The target is a protein from Bacilli that contains a CDI immunity domain. Its binding site combines a helical stretch carrying His16, Ser19, Ile20, Asp23 and Phe24 with nearby Tyr29, the segment from Gln45 to Ile47, and a strand and loop running from Leu77 to Ala81. This surface mixes hydrophobic side chains with polar and acidic ones.

Correction-free reading of positions needs the chains themselves, so here is the target sequence: MNRKYELQERKEDIDHLMSIYFDFINGTYLEVALKCFAAREGYGQEIIFAFFHSDLDDFDSAHLPRPLDDKHVLIELGYPAVEIEQLAFLDFKTFYHYLEENVKKEVEINPEKTRLNDLLAEVKCSLYDRAF

The starting design is a 93-residue minibinder: SNNAEEVIEVYHEEDGVEKLAMEIEIEGENVVIEIYELTPTTAKLLLEILELAREFGDENIQYELDEEEGISTVTLIADPEAVVKLVEEVLNQ

A model of the two together, with the target as the first chain:
């Protein structure tokens, strides 16, 4: 049986997928998610999930259209409930920029949530090589 | 009729017994979705209603999980007529 996937590679499609991600991952859950990402651990809610390499075993990986390496994040919409899964493989820089934009929005609306900036800095350190 | 409260209950069948899987409450443009079980049908409804909210210009969709009850709630604004039509189309498939 062939699994059906739809890879999102265009910016507009990735933007749309990430907008869905942050529909579930906002407020208190944004803080939880940043803690996970600082540890290179995935996080998701309901129908949309972010995965790092360490989140997937060989069984999970066997059903992907391509393997998830340790330099990308997989965003998956539709597991477990849809016929055609929507997937995006994001490099860490691209993923971090989405996080940065959404933290900025949250802090501008709720200035008291300055802790999110500290967590975002931890994520940057985790995802980026400091030798830049 | 955008002043009338509408409540749409979506069920799933398990061993010949219908159980509530999702409840959609509509009051004007305010839509509240309670998720009891993610099935192929309720996951599709959730995704498509989120799309209607984005088309309507909602930039502040809210999600909350009641871990004690195991019930998730999504709160958004959308065109109420579009939501009802979408639900009818999905449930009639």
């Amino acid at each position: 049986m062939n699994r059906k996937y739809e890879l999102q590679e265009r910016k507009e499609d990735i933007d749309h997928l990430m907008s869905i991600y942050f529909d579930f991952i906002n407020g208190t859950y944004l803080e939880v998610a940043l803690k996970c990402f600082a540890a290179r651990e995935g996080y998701g809610q309901e129908i949309i999930f972010a995965f790092f390499h360490s989140d997937l075993d060989d069984f999970d990986s066997a059903h992907l259209p391509r393997p998830l390496d340790d330099k990308h994040v997989l965003i998956e919409l539709g597991y477990p409930a849809v016929e055609i899964e929507q997937l995006a493989f994001l490099d860490f820089k691209t993923f971090y920029h989405y996080l940065e934009e959404n933290v900025k929005k949250e802090v501008e609306i709720n200035p008291e949530k300055t802790r999110l900036n500290d967590l975002l800095a931890e994520v940057k350190c985790s995802l980026y090589d400091r030798a830049f | 009729s955008n002043n009338a409260e509408e409540v749409i209950e979506v069920y799933h069948e398990e061993d010949g017994v219908e159980k509530l899987a999702m409840e959609i409450e509509i009051e004007g443009e305010n839509v509240v979705i309670e998720i009891y079980e993610l099935t192929p049908t309720t996951a599709k409804l959730l995704l498509e209603i989120l799309e209607l909210a984005r088309e309507f210009g909602d930039e502040n969709i809210q999600y909350e999980l009641d871990e004690e009850e195991g019930i998730s709630t999504v709160t958004l604004i959308a065109d109420p007529e579009a939501v009802v039509k979408l639900v009818e189309e999905v449930l009639n498939q």

All structures and binding changes here come from computation, and none was measured in a lab. The binder meets the target mainly through its first helix and fourth strand. Each round edits the working design, meaning the best binder so far, and edits carry forward only if they improve on it.

What would you expect Pro40Ile/Leu50Arg to do to binding? Probably weaken it greatly, according to the prediction. Binder Leu50 originally rests against target Phe24, while binder Pro40 has no steady partner. The variant cannot be placed confidently on the target. A charged arginine may suit that packing spot poorly, though the proline edit could also contribute.

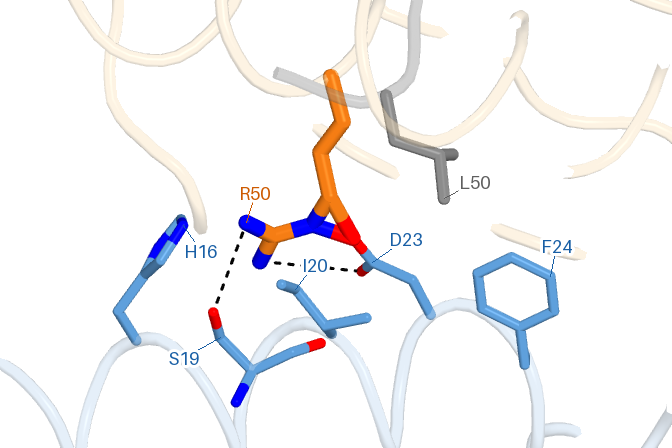
Leu50Arg beside target His16, Ser19, Ile20, Asp23 and Phe24, with the old side chain gray, the new one orange and the target residues blue. Dashes in these pictures mark polar contacts in a single prediction; the description keeps to bonds found in a majority of the models.

Is predicted binding increased, decreased or unchanged by Leu47Lys/Leu65Gln? Decreased. Binder Leu47 nestles among target Ile20, Ile47 and Leu77, and binder Leu65 makes a backbone hydrogen bond to target Tyr29. After the edits, no reliable binding arrangement emerges. The lysine is the likelier cause, since moving a charge out of water and into a hydrophobic patch is costly.

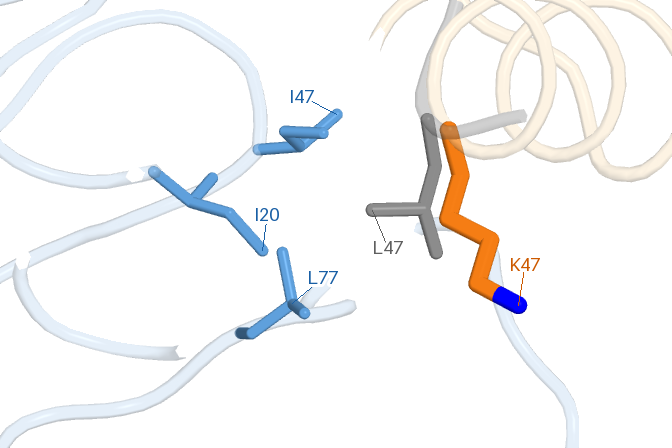
Leu47Lys, laid onto the earlier design's pose, with target Ile20, Ile47 and Leu77.

What's the predicted effect of Tyr63Asp on binding? Strongly negative. From the fourth strand, binder Tyr63 lies against target Phe24, Tyr29, Gln45 and Glu46, and hydrogen bonds to that glutamate. With aspartate, the binder's placement becomes uncertain. The edit removes a broad aromatic surface and may bring a negative charge near target Glu46, both plausible reasons for the loss.

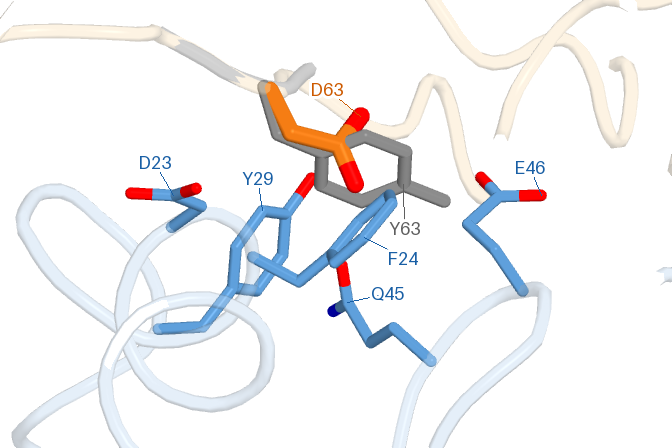
Tyr63Asp with target Asp23, Phe24, Tyr29, Gln45 and Glu46.

What might Ile35Val/Leu47Lys do to binding, if anything? It is predicted to weaken it sharply. Binder Ile35, in the third strand, has no consistent target contact, whereas Leu47 fills the hydrophobic patch around target Ile20. The complex again cannot be modelled with confidence. Lysine at binder position 47 has now accompanied a loss with different partner edits, which strengthens the suspicion without isolating it.

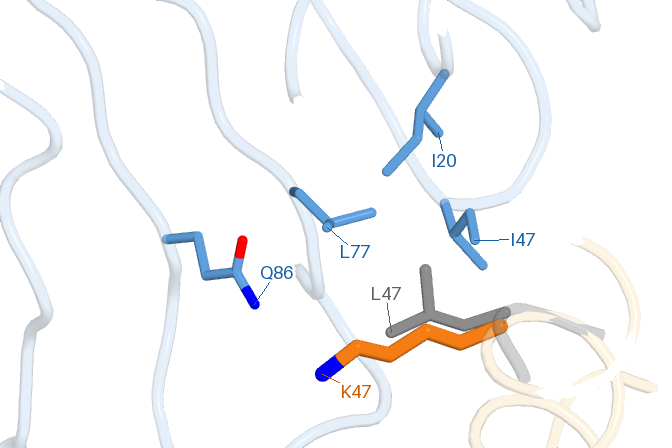
Leu47Lys, superimposed on the earlier design's pose, with target Ile20, Ile47, Leu77 and Gln86.

Does Leu38Asn/Arg54Val raise predicted binding, lower it or leave it alone? It lowers it. In a binder loop, Leu38 leans on target Glu46 and Ile47, while its replacement meets target Tyr79. On the binder helix, Arg54 gives up a salt bridge to target Asp23, and valine sits against target Ser19 and Ile20. The new packing may not repay the lost charge pairing.

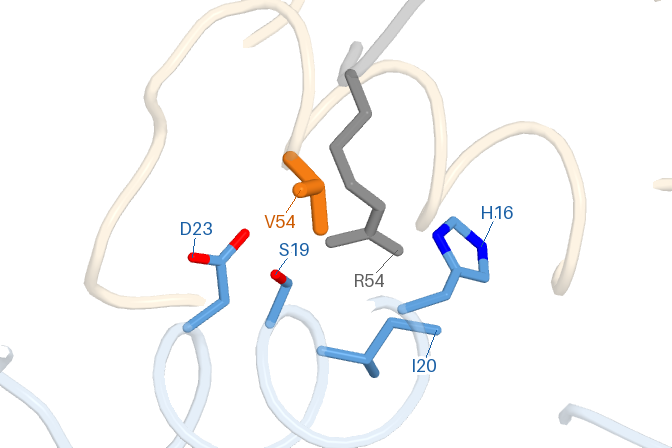
Arg54Val with target His16, Ser19, Ile20 and Asp23.

What's the computed effect of Ile35Leu/Leu46Val on binding? Neutral. The binder's new Leu35 only grazes target Glu46. In the helix, Val46 keeps the contact that leucine made with target Phe24, and binder Leu50 picks up target Asp23. A smaller aliphatic side chain seems adequate at binder position 46, but neither edit is kept.

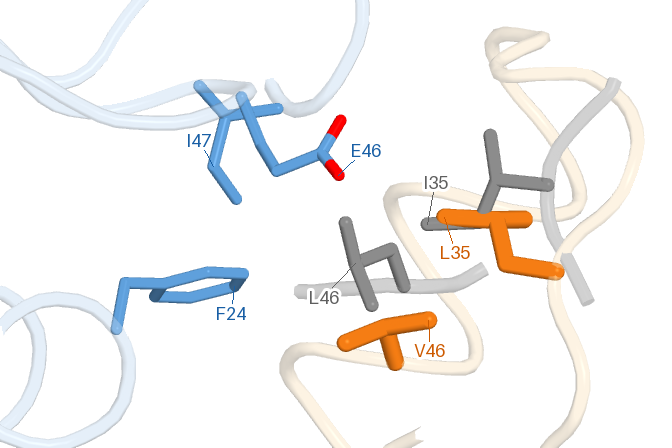
Leu46Val and Ile35Leu with target Phe24, Glu46 and Ile47.

What would you expect from Leu38Gln? Probably little change, as predicted binding stays about level. Binder Leu38's packing against target Glu46 and Ile47 gives way to a hydrogen bond with the Glu46 backbone. Binder Glu51 also stops packing against target His16. This loop position appears able to trade a hydrophobic contact for a polar one, and the working design stays as it is.

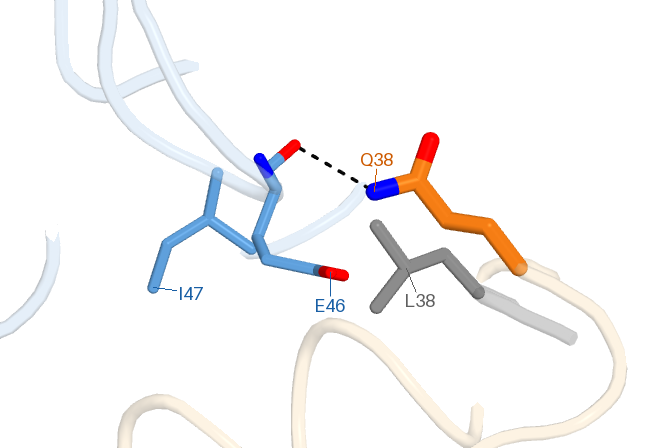
Leu38Gln with target Glu46 and Ile47.

With Thr39Phe, is predicted binding increased, decreased or unchanged? Increased. Binder Thr39, in the loop before the helix, has no steady contact, and phenylalanine merely brushes target Pro80. Elsewhere, binder Leu47 gains packing with target Ala81, binder Leu50 meets target Asp23, and binder Tyr63 forms a backbone hydrogen bond to target Asn26. The benefit may come from how the whole interface settles. Phe39 joins the working design.

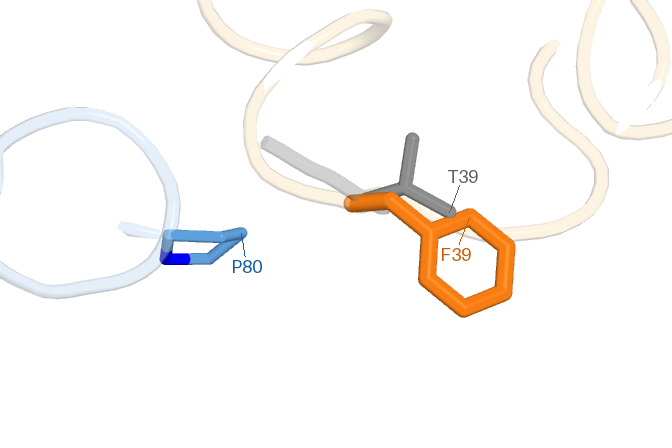
Thr39Phe with target Pro80, the old binder laid onto the new pose.

What's the modelled effect of Phe39Met/Tyr63Thr on binding? Negative. Methionine brushes target Pro80 much as phenylalanine does. Binder Thr63 keeps the backbone hydrogen bond to target Asn26 and bonds to the backbone of target Asp23, but loses tyrosine's broad packing and its bond to target Glu46. The missing ring is the likeliest explanation.

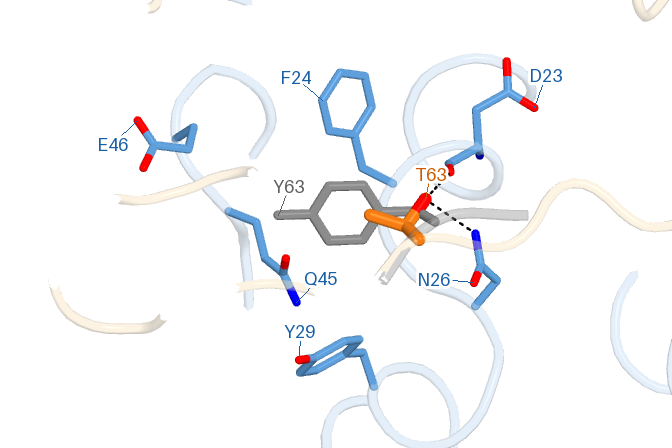
Tyr63Thr with target Asp23, Phe24, Asn26, Tyr29, Gln45 and Glu46.

How would you expect binding to respond to Asn60Asp/Tyr63His? The prediction is a large drop. Binder loop position 60 rests on target Ile109 with either side chain. Binder His63 still touches target Phe24 and hydrogen bonds to its backbone and to target Gln45, but no longer engages target Asn26, Tyr29 or Glu46. A smaller, more polar ring seems a poor substitute for tyrosine, although the added charge at position 60 may also matter.

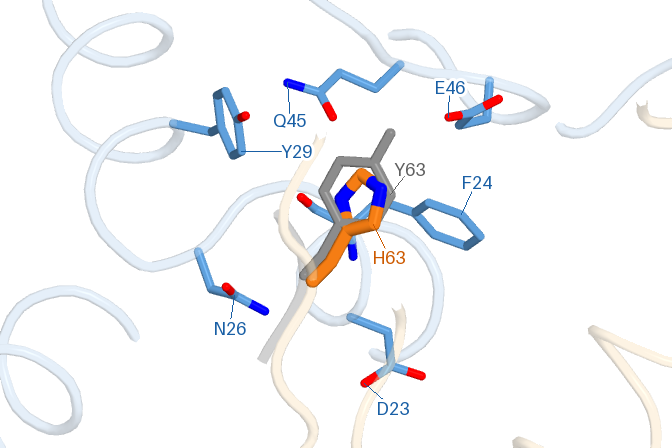
Tyr63His with target Asp23, Phe24, Asn26, Tyr29, Gln45 and Glu46.

Does predicted binding rise, fall or hold with Phe39Thr/Ile49Phe? It falls. Restoring threonine removes the light touch on target Pro80, while binder helix position 49 has no steady contact before or after. Binder Leu38 regains target Ile47, but the binder's Leu47, Leu50 and Ile61 lose their respective contacts with target Ala81, Asp23 and Asn26. This looks largely like the earlier gain from Phe39 being undone.

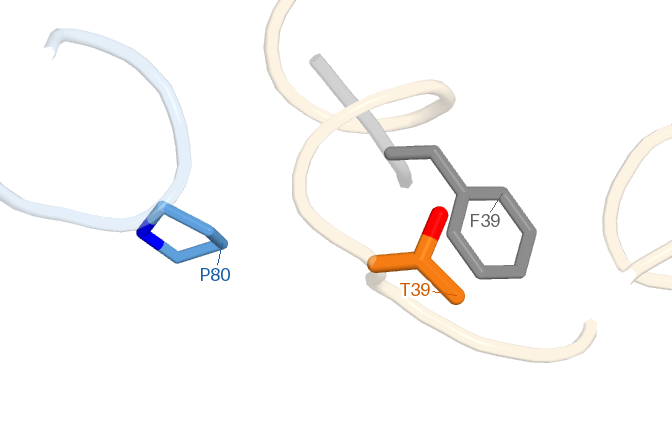
Phe39Thr with target Pro80.

What's the predicted effect of Leu38Ala/Leu65Ala on binding? Strongly negative. Binder Ala38 no longer reaches target Glu46, though Ala65 preserves the backbone hydrogen bond to target Tyr29. Binder Arg54 gains a bond to the backbone of target Ser19, while binder Leu50 and Tyr63 lose target Asp23 and Asn26, respectively. Trimming both leucines may shift the binder's seating, but the contacts do not fully explain so large a loss.

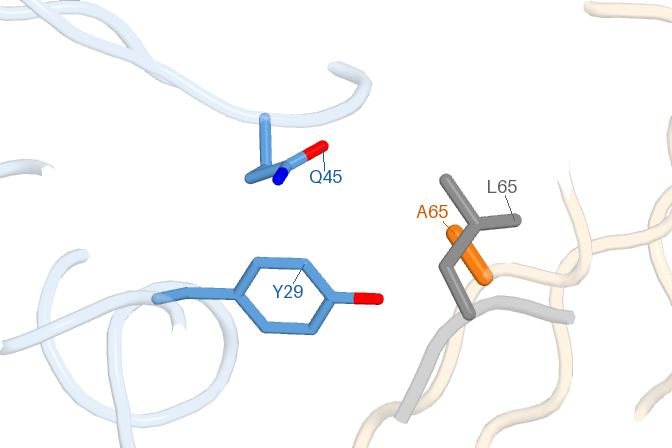
Leu65Ala with target Tyr29 and Gln45.

What might Leu46Phe/Asn60Thr do to the strength of binding? It is expected to weaken it greatly. Binder Phe46 still meets target Phe24, while Thr60 only skims target Ile109, where asparagine sat more closely. The binder also loses Leu38's contact with target Glu46, Leu47's with target Ala81, and Glu51's hydrogen bond to target His16. The bulkier ring may displace the helix, though the two edits cannot be separated.

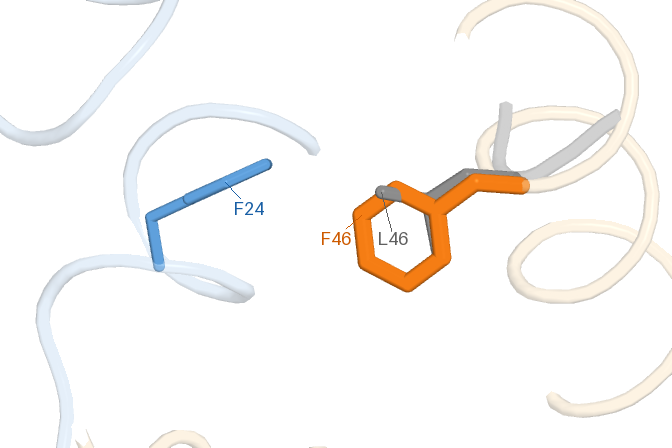
Leu46Phe with target Phe24.

Would you class predicted binding after Glu51Asp/Ser72Gln as increased, decreased or unchanged? Increased. The shorter binder Asp51 keeps the hydrogen bond to target His16 without glutamate's packing. In the binder's fifth strand, Gln72 lies against target Glu46, replacing serine's hydrogen bond. Binder Leu38 and Tyr63 both let go of that glutamate. These changes offer no clear explanation for the gain, and neither edit can be credited alone. Both enter the working design.

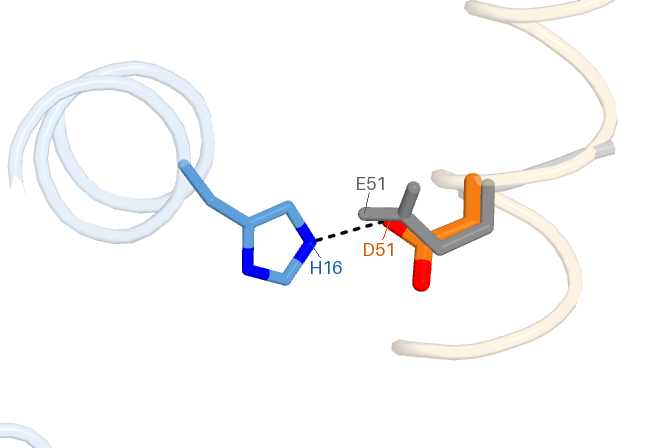
Glu51Asp with target His16.

What's the computed effect of Asp51Asn/Ile61Asn on binding? Very negative. Binder Asn51 makes only glancing contact with target His16, where aspartate formed a hydrogen bond. Binder loop position 61 trades its backbone bond to target Asn26 for a faint touch on target Asp23. Binder Tyr63 loses its bond to Asn26 too, and binder Arg54 stops packing against target Ser19. The histidine may prefer an acidic partner, the loop may need isoleucine to hold its shape, or both.

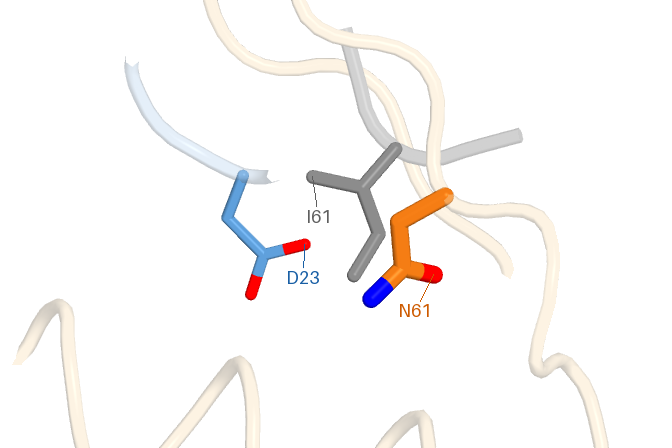
Ile61Asn with target Asp23.

What would you expect Pro40Arg/Leu50Ala to do? Probably weaken binding a great deal, the prediction says. In the working design, binder Pro40 sits against target Tyr79 and Pro80, and binder Leu50 against target Asp23. The variant has no dependable placement. Proline suits the start of a helix and leucine supplies packing that alanine cannot, so either loss could matter. As in the first round, these positions change together.

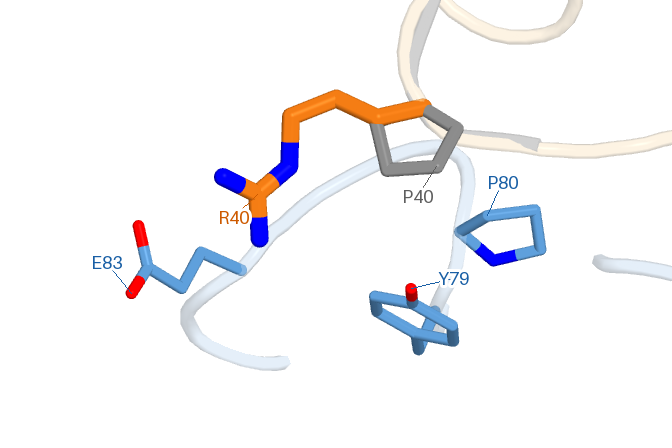
Pro40Arg, laid onto the earlier design's pose, with target Tyr79, Pro80 and Glu83.

Does Ala53Ser/Leu65Asn increase predicted binding, decrease it or leave it unchanged? It increases it. Binder helix position 53 has no steady target contact either way. Binder Asn65 keeps the backbone bond to target Tyr29 and adds hydrogen bonds to target Gln45 and Glu46. Next door, binder Glu64 now touches and hydrogen bonds to target Thr28, while binder Ile61 and Tyr63 lose their backbone bonds to target Asn26. An amide plausibly suits this polar edge better than leucine, though the serine may contribute. Both edits are kept.

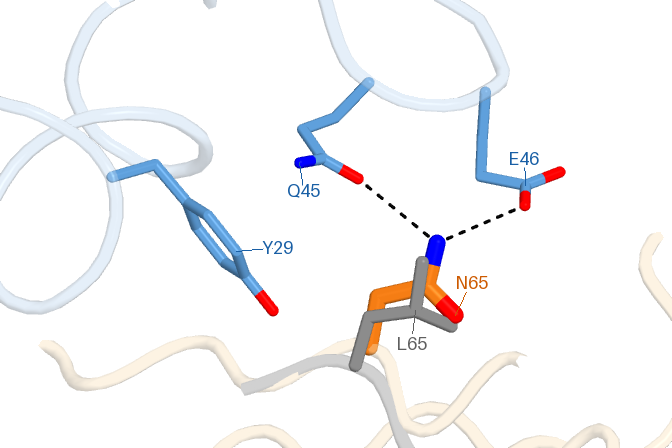
Leu65Asn with target Tyr29, Gln45 and Glu46.

The best design overall carries Thr39Phe/Glu51Asp/Ala53Ser/Leu65Asn/Ser72Gln. It has a confidently modelled interface and is predicted to bind far better than the starting design. Its sequence is: SNNAEEVIEVYHEEDGVEKLAMEIEIEGENVVIEIYELFPTTAKLLLEILDLSREFGDENIQYENDEEEGIQTVTLIADPEAVVKLVEEVLNQ

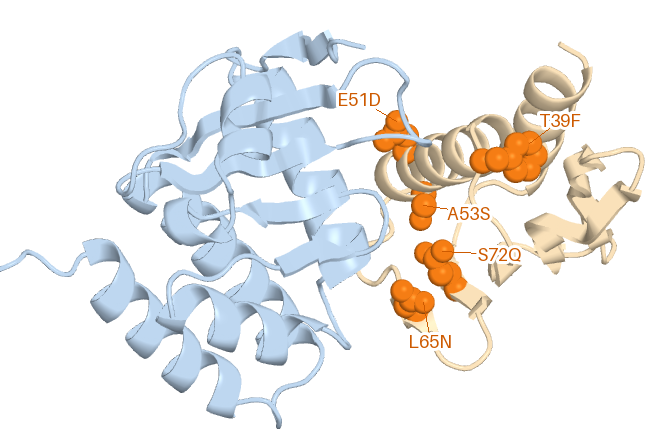
The whole final complex, with the target pale blue, the binder pale orange and side chains that differ from the start as orange spheres.

For this target, the predictions favor a binder helix with an aliphatic face and polar partners beside it. Binder Leu47 covers target Ile47, Leu77 and Ala81, binder Leu50 rests on target Asp23, and leucine or valine at binder position 46 meets target Phe24. At one end, binder Pro40 and Ala43 fit against the target loop around Pro80, with binder Phe39 a helpful neighbor. At the other, the favored designs pair an acid at binder position 51 with target His16, and binder Arg54 with target Asp23.

Along the binder's strands, the predictions favor Tyr63 spread across target Phe24, Tyr29 and Gln45, with amides at positions 65 and 72 near target Glu46. They argue most consistently against smaller polar replacements for Tyr63. Judging from paired edits, other binder changes to avoid are positive charges at 47 or 50, extra bulk at 46, removing the charge at 51 or 54, and trimming interface leucines to alanine.